Biochemist: The target is an SCP domain-containing protein from Coemansia guatemalensis.

Target sequence: MATCVLTSANDPLATTRKYQPLESRTRPIIRPYKFDDSIHNPPGWREEMLELLNKHRNNSKLPPMAMDDRLNTVAQAHSVYQSIIDVLTHDDVFGTLGTRVTKAGLRWSRVAENVAQGPRTVERAFQLWADSPAHNANMLGNYTLVGFGWADNDADQASKQTTYWTQVFVYPLGLS

Starting minibinder: QIKSRFEFYNDGSSSDKSKNRKELKKKLKEALERLGERFKKKGIDISAYEKLKKFLDNPGDSAEAAELLELIEELRRR

Folding the sequences together gives this model.
Amino acid sequence: MATCVLTSANDPLATTRKYQPLESRTRPIIRPYKFDDSIHNPPGWREEMLELLNKHRNNSKLPPMAMDDRLNTVAQAHSVYQSIIDVLTHDDVFGTLGTRVTKAGLRWSRVAENVAQGPRTVERAFQLWADSPAHNANMLGNYTLVGFGWADNDADQASKQTTYWTQVFVYPLGLS
Amino acid sequence: QIKSRFEFYNDGSSSDKSKNRKELKKKLKEALERLGERFKKKGIDISAYEKLKKFLDNPGDSAEAAELLELIEELRRR
Repeated sequence: MATCVLTSANDPLATTRKYQPLESRTRPIIRPYKFDDSIHNPPGWREEMLELLNKHRNNSKLPPMAMDDRLNTVAQAHSVYQSIIDVLTHDDVFGTLGTRVTKAGLRWSRVAENVAQGPRTVERAFQLWADSPAHNANMLGNYTLVGFGWADNDADQASKQTTYWTQVFVYPLGLS
Repeated sequence: QIKSRFEFYNDGSSSDKSKNRKELKKKLKEALERLGERFKKKGIDISAYEKLKKFLDNPGDSAEAAELLELIEELRRR
């Protein structure tokens, strides 16, 4: 199984080839984009979410997941997308979950996604998912990589303000 | 509200349909126009909204789309 890393065309670190891009016949390069969370969210919220997730997995005798910046990019973009259209959805104009993960430079055999609308804290978002059998199954699933997103909606009034959270889980191709 | 989704990779399979993507593009363009009109009234530069709308018609690098979405989020805070 081949491992592929996609970087953006504007990433000068991609000029030294160590990987074989597998998508299209051109050299599509997707550079991981790291959002500046200090503008929108409390510092360290992704690390807090990861800690809750891995504690939850440890209580179930499961290995921890590693946070992956490519998946943070996917999850954050999806949270921002939902916040712009103000709809809780797995649908995304930039493709299915699997397509978006592939475009971010990961080959995968399994992907999953949890989304939530409304929680104002990491702990509340995590609790909603943990208390839901289908979402909890994803968090306790056979995945090794995870990414997180969070965004406020575009509401003018406090009564319309809400939040959009995303977890993206991946089992990379070549580790199965 | 909460939703979950689960996919196995089925080599070469894409569940995207062009009609569904056209409707999603239309919904996003409408939202971007609504946001842009509000920000024009505040005197905020809307060039990022115009760039993302053009990107939807001529898509390129998906990392560029993520960067444009983040820039729009920053502008929305203002």

Structural biologist: Every structure and binding effect here is computed, not measured.

Biochemist: The first design combines Ile2Ser, Ile72Ala and Arg76Tyr. Ile2 rests against target Leu128, Trp129 and His135, Ile72 grazes Ile84, and Arg76 hydrogen-bonds to Ser83 and Asp152. How does it fare?

Structural biologist: Far worse than the start, by prediction, with no reliable pose. Losing nonpolar bulk or the arginine's bonds could each be responsible. The start remains the reference.

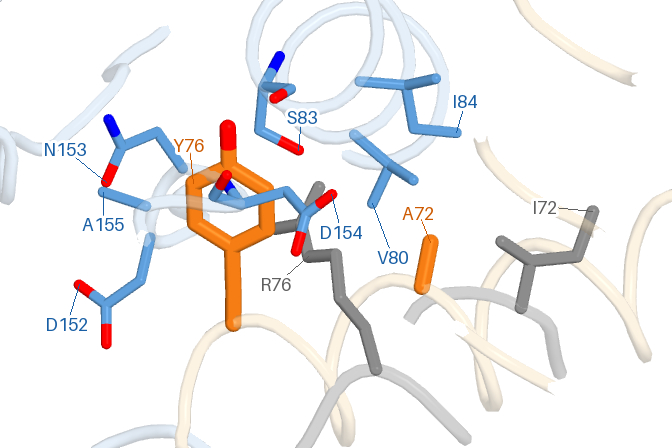
Arg76Tyr and Ile72Ala near target Ser83, Ile84 and Asp152, with old side chains gray, new ones orange and target residues blue. These views use one predicted model apiece and draw its polar contacts as dashes; the discussion ignores those that don't recur across predictions.

Biochemist: Lys27, in the first helix, brushes target Ile85. Is binding better after Lys27Ile?

Structural biologist: No, it's predicted to be worse. The pose is too uncertain to explain why.

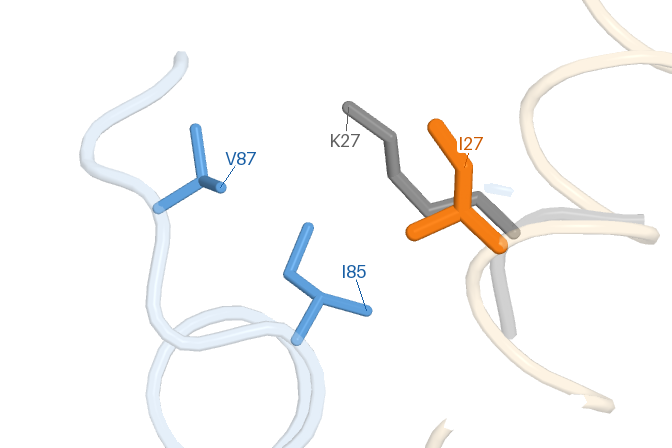
Lys27Ile beside target Ile85 and Val87.

Biochemist: Next are Gln1Met, Phe8Leu and Arg76Ser. Gln1 pairs with target Gln117's backbone, Phe8 lies against Arg110, and Arg76 bonds to Ser83 and Asp152. Which binds more strongly, variant or reference?

Structural biologist: The reference, as modelled; the variant finds no dependable pose. Both designs replacing Arg76 suffer, which casts suspicion there without isolating it.

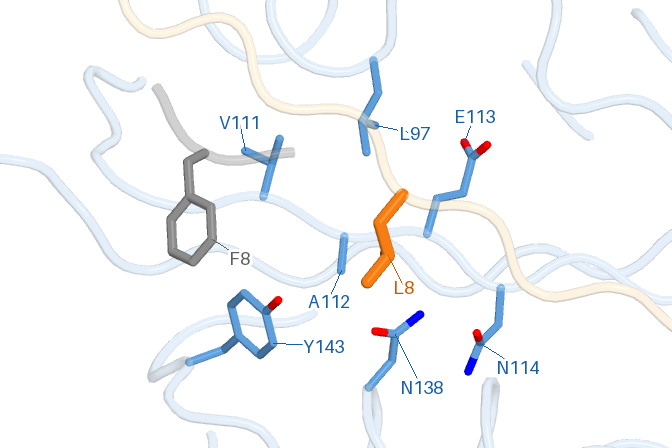
Phe8Leu with target Val111, Ala112 and Tyr143.

Biochemist: Glu70, in the third helix, sits against target Tyr33 and Phe35. Does Glu70Gly make the binder stick better?

Structural biologist: Yes, predicted binding improves greatly, making this the reference. Gly70 only skims Tyr33, but the binder shifts, bringing its Leu28 and Leu52 onto target Phe94. Removing a carboxylate from an aromatic surface may let the helices settle better.

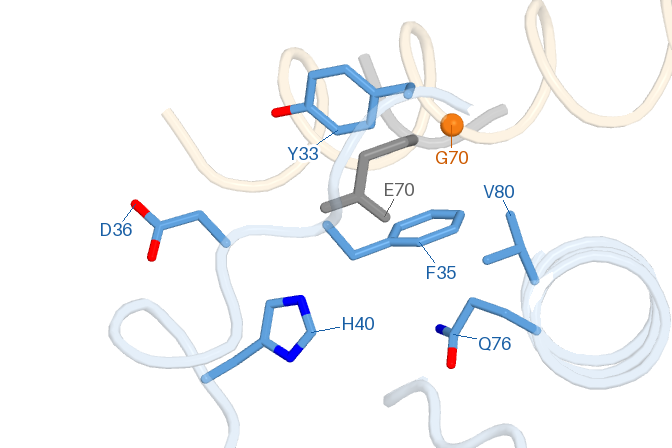
Glu70Gly near target Tyr33, Phe35 and Gln76.

Biochemist: Leu56, in the second helix, also meets target Phe94. How does Leu56Phe compare?

Structural biologist: It's predicted to bind far worse. The ring reaches target Val93 and Phe94, but the pose moves and binder Leu28 loses Phe94. It probably crowds a cluster that leucine fits.

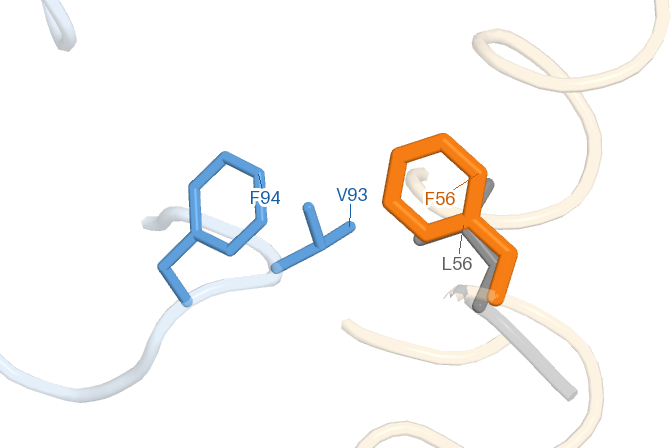
Leu56Phe against target Val93 and Phe94.

Biochemist: Take Ser4Ala, Lys17Ser and Gly70Leu together. Ser4's backbone bonds to target His90 and His135, Lys17 has no lasting contact, and Gly70 skims Tyr33. Are they likely to be harmful?

Structural biologist: No, they're predicted to help, and this becomes the reference. Ala4 keeps those bonds and adds target Ala134, Ser17 grazes Asp91, and Leu70 leans on Gln76. Extra nonpolar contact may contribute, as may leucine's stronger helix preference, but no swap earns the credit alone.

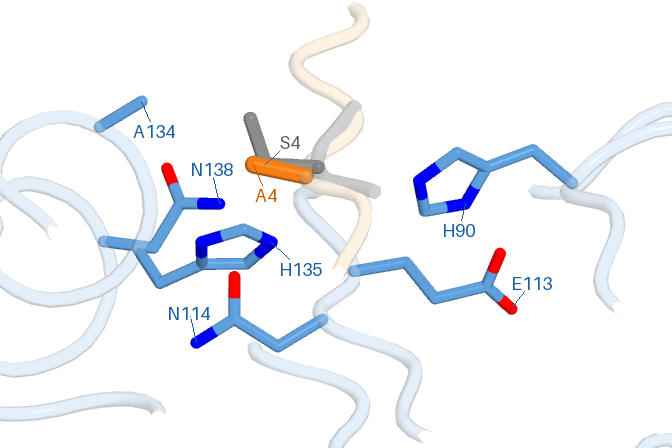
Ser4Ala among target His90, Ala134 and His135.

Biochemist: Now Gln1Leu, Leu24Tyr and Glu67Val. Gln1 meets target Leu88 and Gln117, Leu24 rests on Asp91, and Glu67 brushes Tyr19. How do they fare?

Structural biologist: About equally with the reference in the predictions, so they're dropped. Tyr24 spreads across target Ile85, Val87, Thr89 and Asp91, while Leu1 loses contact and Val67 grazes Arg31. Gains and losses may cancel as the pose shifts.

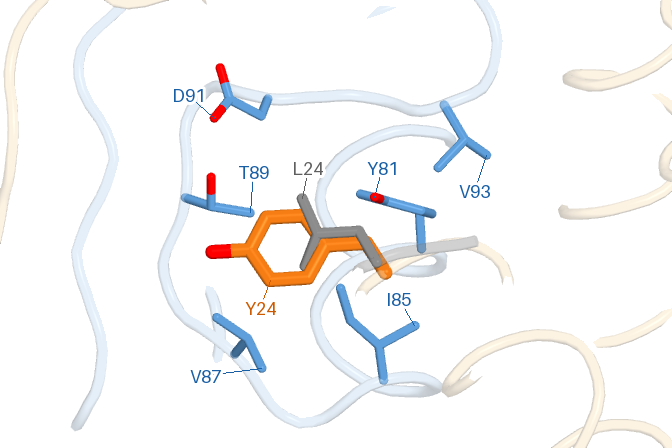
Leu24Tyr near target Ile85, Val87, Thr89 and Asp91.

Biochemist: Is binding better with Glu67Ile alone, at that light contact with target Tyr19?

Structural biologist: No, the computed binding is far worse. Ile67 meets target Ile30 and Tyr33, while binder Lys3 loses a bond to His90 and Lys25 leaves Val93. Since valine was tolerated in company, these contacts don't explain so large a drop.

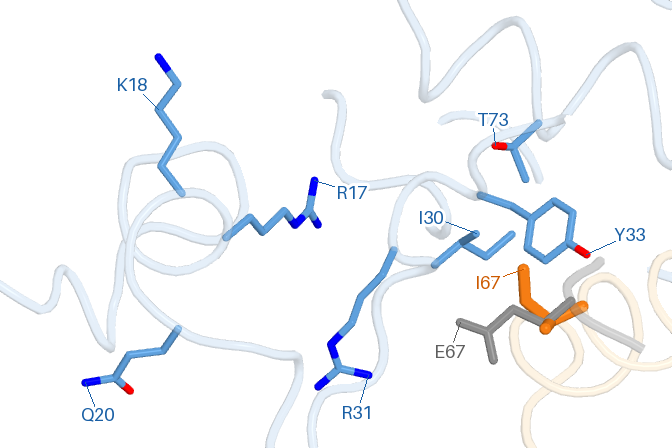
Glu67Ile near target Ile30, Arg31 and Tyr33.

Biochemist: Arg5, in the strand, pairs with target Glu113's backbone, bonds to His90 and Asn138, and forms a salt bridge with Asp91. How does Arg5Tyr rank against the reference?

Structural biologist: They look equivalent in the models. Tyr5 retains only its contact with His90, so the salt bridge seems dispensable.

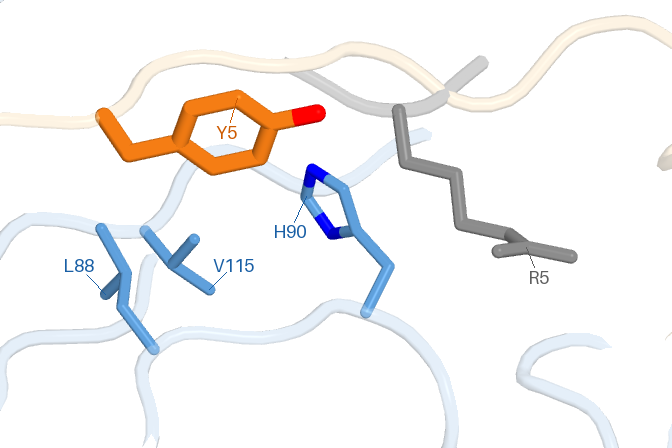
Arg5Tyr near target Leu88, His90 and Val115.

Biochemist: Lys19, in the first helix, has no lasting target contact. Does Lys19Ile help the binder stick?

Structural biologist: No, predicted binding stays roughly where it was. The pose shifts, but Ile19 also stays clear of the target, which probably explains it.

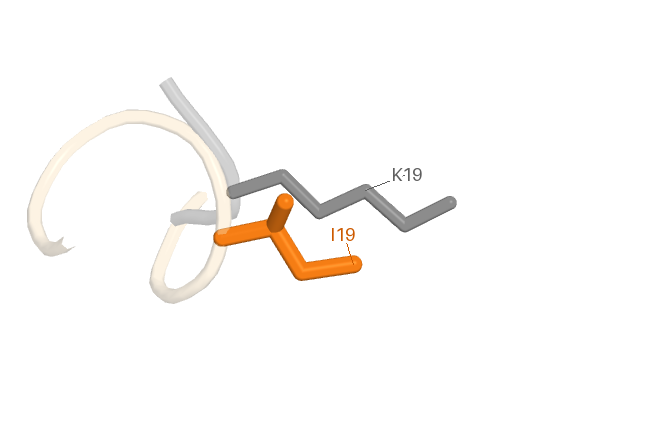
Lys19Ile, with no target residue close enough to draw.

Biochemist: Phe6 lies against target Arg110, Ala112 and Tyr143, while Leu71 and Arg78 have no regular partner. How does the binder compare following Phe6Tyr, Leu71Phe and Arg78His?

Structural biologist: It's expected to bind comparably. Tyr6 touches its patch more lightly, Phe71 stays away, and His78 grazes target Ile39. Binder Ile2 regains Trp129, perhaps offsetting the looser ring.

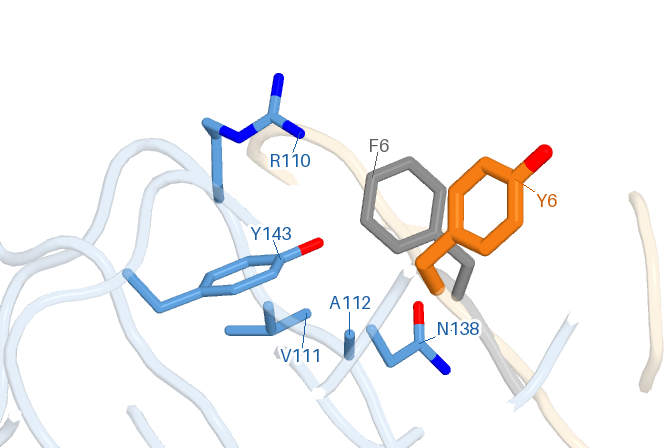
Phe6Tyr near target Arg110, Ala112 and Tyr143.

Biochemist: Asp61, in a loop, just reaches target Lys103. Is Asp61Met likely to be harmful?

Structural biologist: Yes, the prediction is worse. Met61 still grazes Lys103 but offers no opposite charge. Aspartate may also stabilize the start of the binder's third helix.

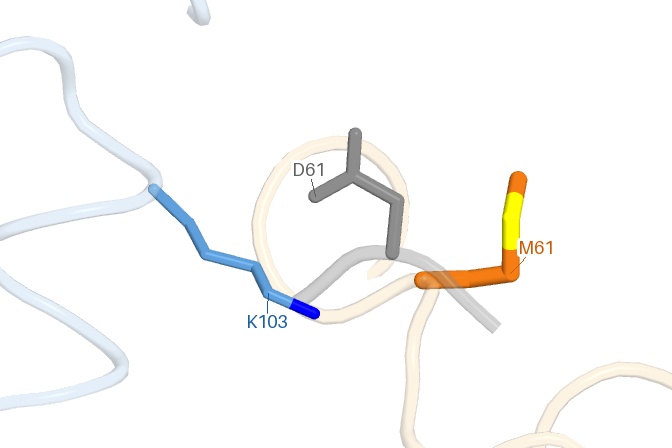
Asp61Met beside target Lys103.

Biochemist: What about Ala4Leu, Arg5Ser and Lys25Trp? Ala4 touches target Ala134 and His135, Arg5 engages His90, Asp91 and Glu113, and Lys25 rests on Val93.

Structural biologist: That design fares worse in the models. Trp25 keeps Val93, but the strand slides by two residues: Leu4 takes Ile2's place by target Leu128 and His135, and Ser5 pairs with Val115. This new alignment may be less favorable, though the swaps can't be separated.

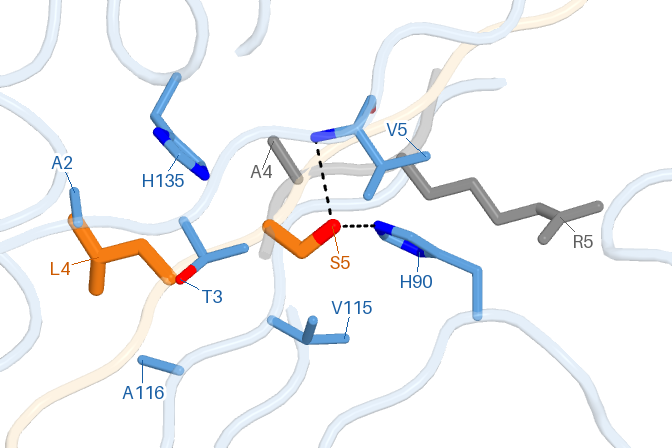
Arg5Ser and Ala4Leu near target His90, Val115 and His135.

Biochemist: Is binding better with only Ala4Ile, at that spot beside target Ala134 and His135?

Structural biologist: Not better; the prediction is essentially unchanged. Ile4 holds no consistent contact, and the structure doesn't explain why that costs so little.

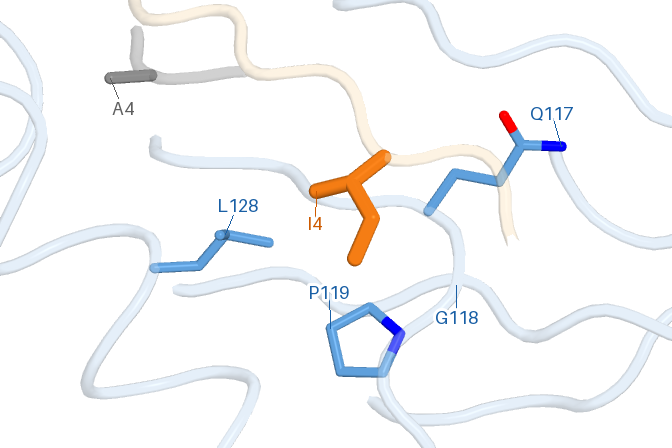
Ala4Ile with target Gln117, Pro119 and Leu128.

Biochemist: Next come Tyr9Phe, Leu24Pro and Lys51Leu. Tyr9 lies on target Trp108 and Ser109, Leu24 on Asp91, and Lys51 has no stable partner. Which is stronger, variant or reference?

Structural biologist: The reference, by a wide predicted margin. Phe9 keeps its partners and Leu51 gains none, while Pro24 only skims target Tyr81 and Val93. In the shifted pose, binder Asn20 loses Asp91 and Leu28 loses Phe94. Proline distorting the first helix is plausible, but not isolated.

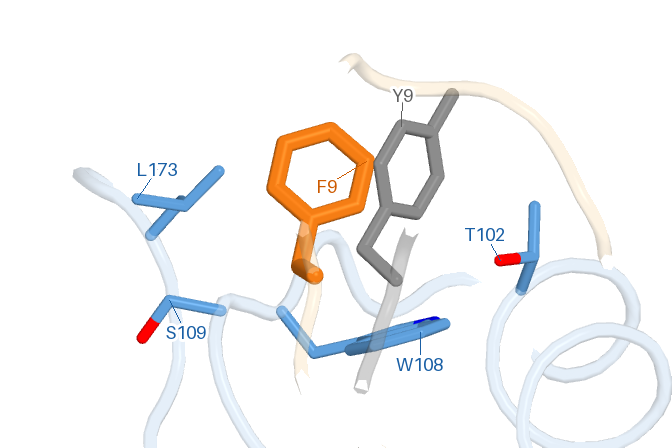
Tyr9Phe beside target Trp108 and Ser109.

Biochemist: Lys3 bonds to target Leu88, His90, Val115 and His135, Arg5 bridges to Asp91, and Phe55 brushes Phe94. Do Lys3Ile, Arg5Lys and Phe55Gly improve binding?

Structural biologist: No, computed binding is about the same. Ile3 and Gly55 make no lasting contact, and Lys5 merely grazes His90. The binder shifts, its Ile72 meeting target Ile84 and its Glu73 bonding to Gln76, so the third helix may compensate for the loosened strand.

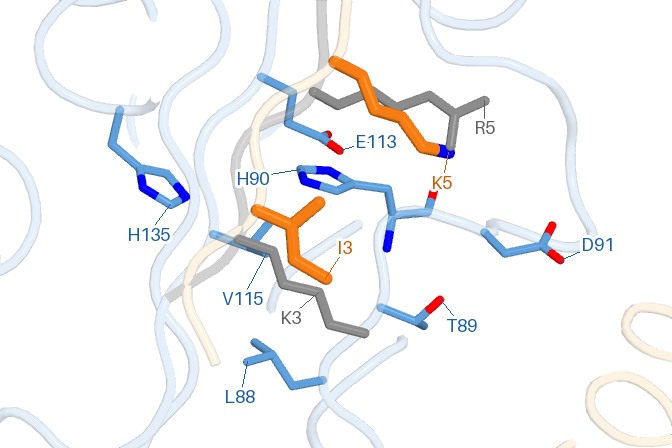
Lys3Ile and Arg5Lys near target His90, Asp91 and Val115.

Biochemist: Lys54, in the second helix, has no regular target partner. How does Lys54Glu compare?

Structural biologist: It's predicted to bind comparably. Glu54 also stays out of contact, so the charge reversal probably goes unfelt.

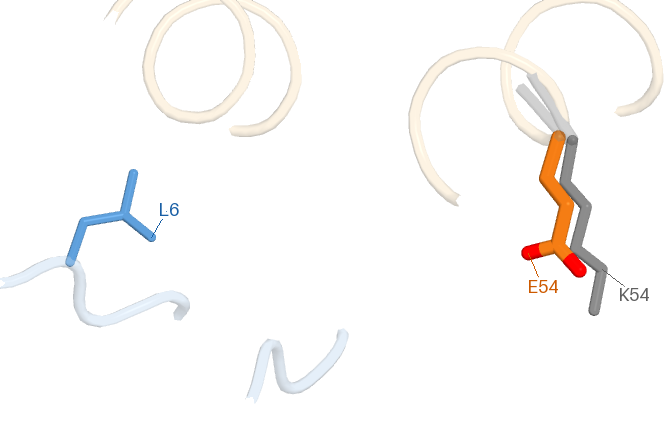
Lys54Glu with target Leu6.

Biochemist: Phe8 lies against target Arg110, Arg21 against Val93, and Glu67 brushes Tyr19. Are Phe8Ser, Arg21His and Glu67Lys likely to be harmful?

Structural biologist: No, they're predicted to be neutral. Ser8 grazes target Trp108 and Ser109, His21 keeps Val93 and bonds to Asp92's backbone, and Lys67 loses contact. Binder Ile2 regains Ala116 and Trp129, perhaps balancing the lost ring.

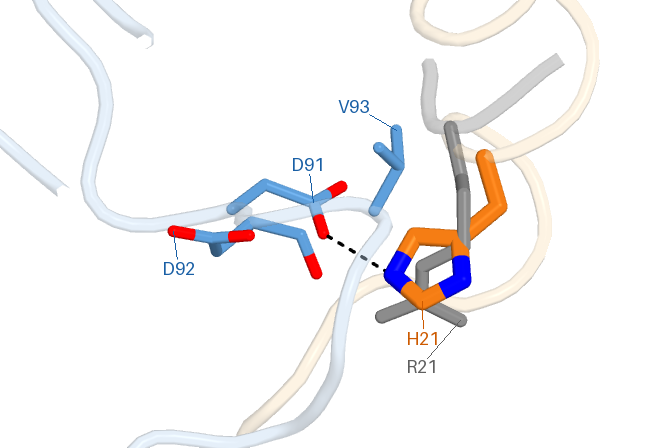
Arg21His near target Asp91, Asp92 and Val93.

Biochemist: Which design is best overall?

Structural biologist: The one carrying Ser4Ala, Lys17Ser and Glu70Leu. It's predicted to bind far better than the start, with a confidently modelled interface.

Final sequence: QIKARFEFYNDGSSSDSSKNRKELKKKLKEALERLGERFKKKGIDISAYEKLKKFLDNPGDSAEAAELLLLIEELRRR

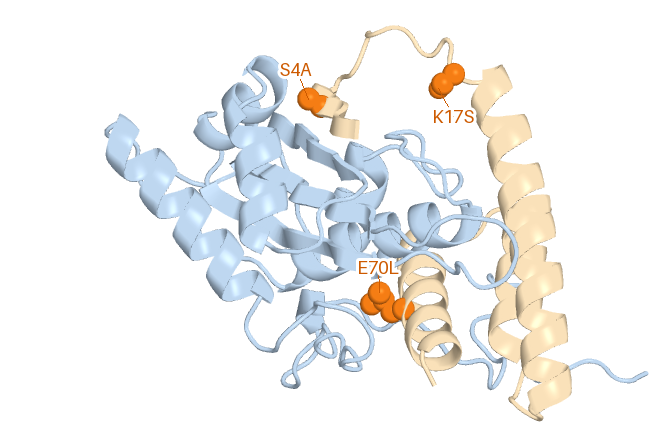
The final complex, with the target pale blue, the binder pale orange and side chains differing from the start as orange spheres.

Biochemist: So what does this target want from a binder?

Structural biologist: The predictions favor a nonpolar cradle for target Phe94, formed by binder Leu28, Leu52, Leu56, Ala65 and Leu69, with Leu28, Ala31 and Leu35 covering target Ile84. At position 70 they favor glycine over glutamate, and leucine appears in the best combination.

The binder's strand pairs with the target between Val111 and Gln117, with nonpolar Ile2 by Leu128 and Ala4 by His135. It tolerates several swaps, including ones at positions 3, 5 and 8. Around the helices, the favored design keeps Lys27 beside target Ile85, acidic Asp61 near Lys103, and Arg76 bonded to Ser83 and Asp152, though Arg76 is never changed alone. Arg38 pairs with target Asp154 and Asp156, but is untested.

The predictions argue against phenylalanine at 56, isoleucine at 27 or 67 and methionine at 61, and, less certainly, against proline at 24 or swaps that slide the strand. Changes away from the interface, at 19 or 54, bring no predicted gain.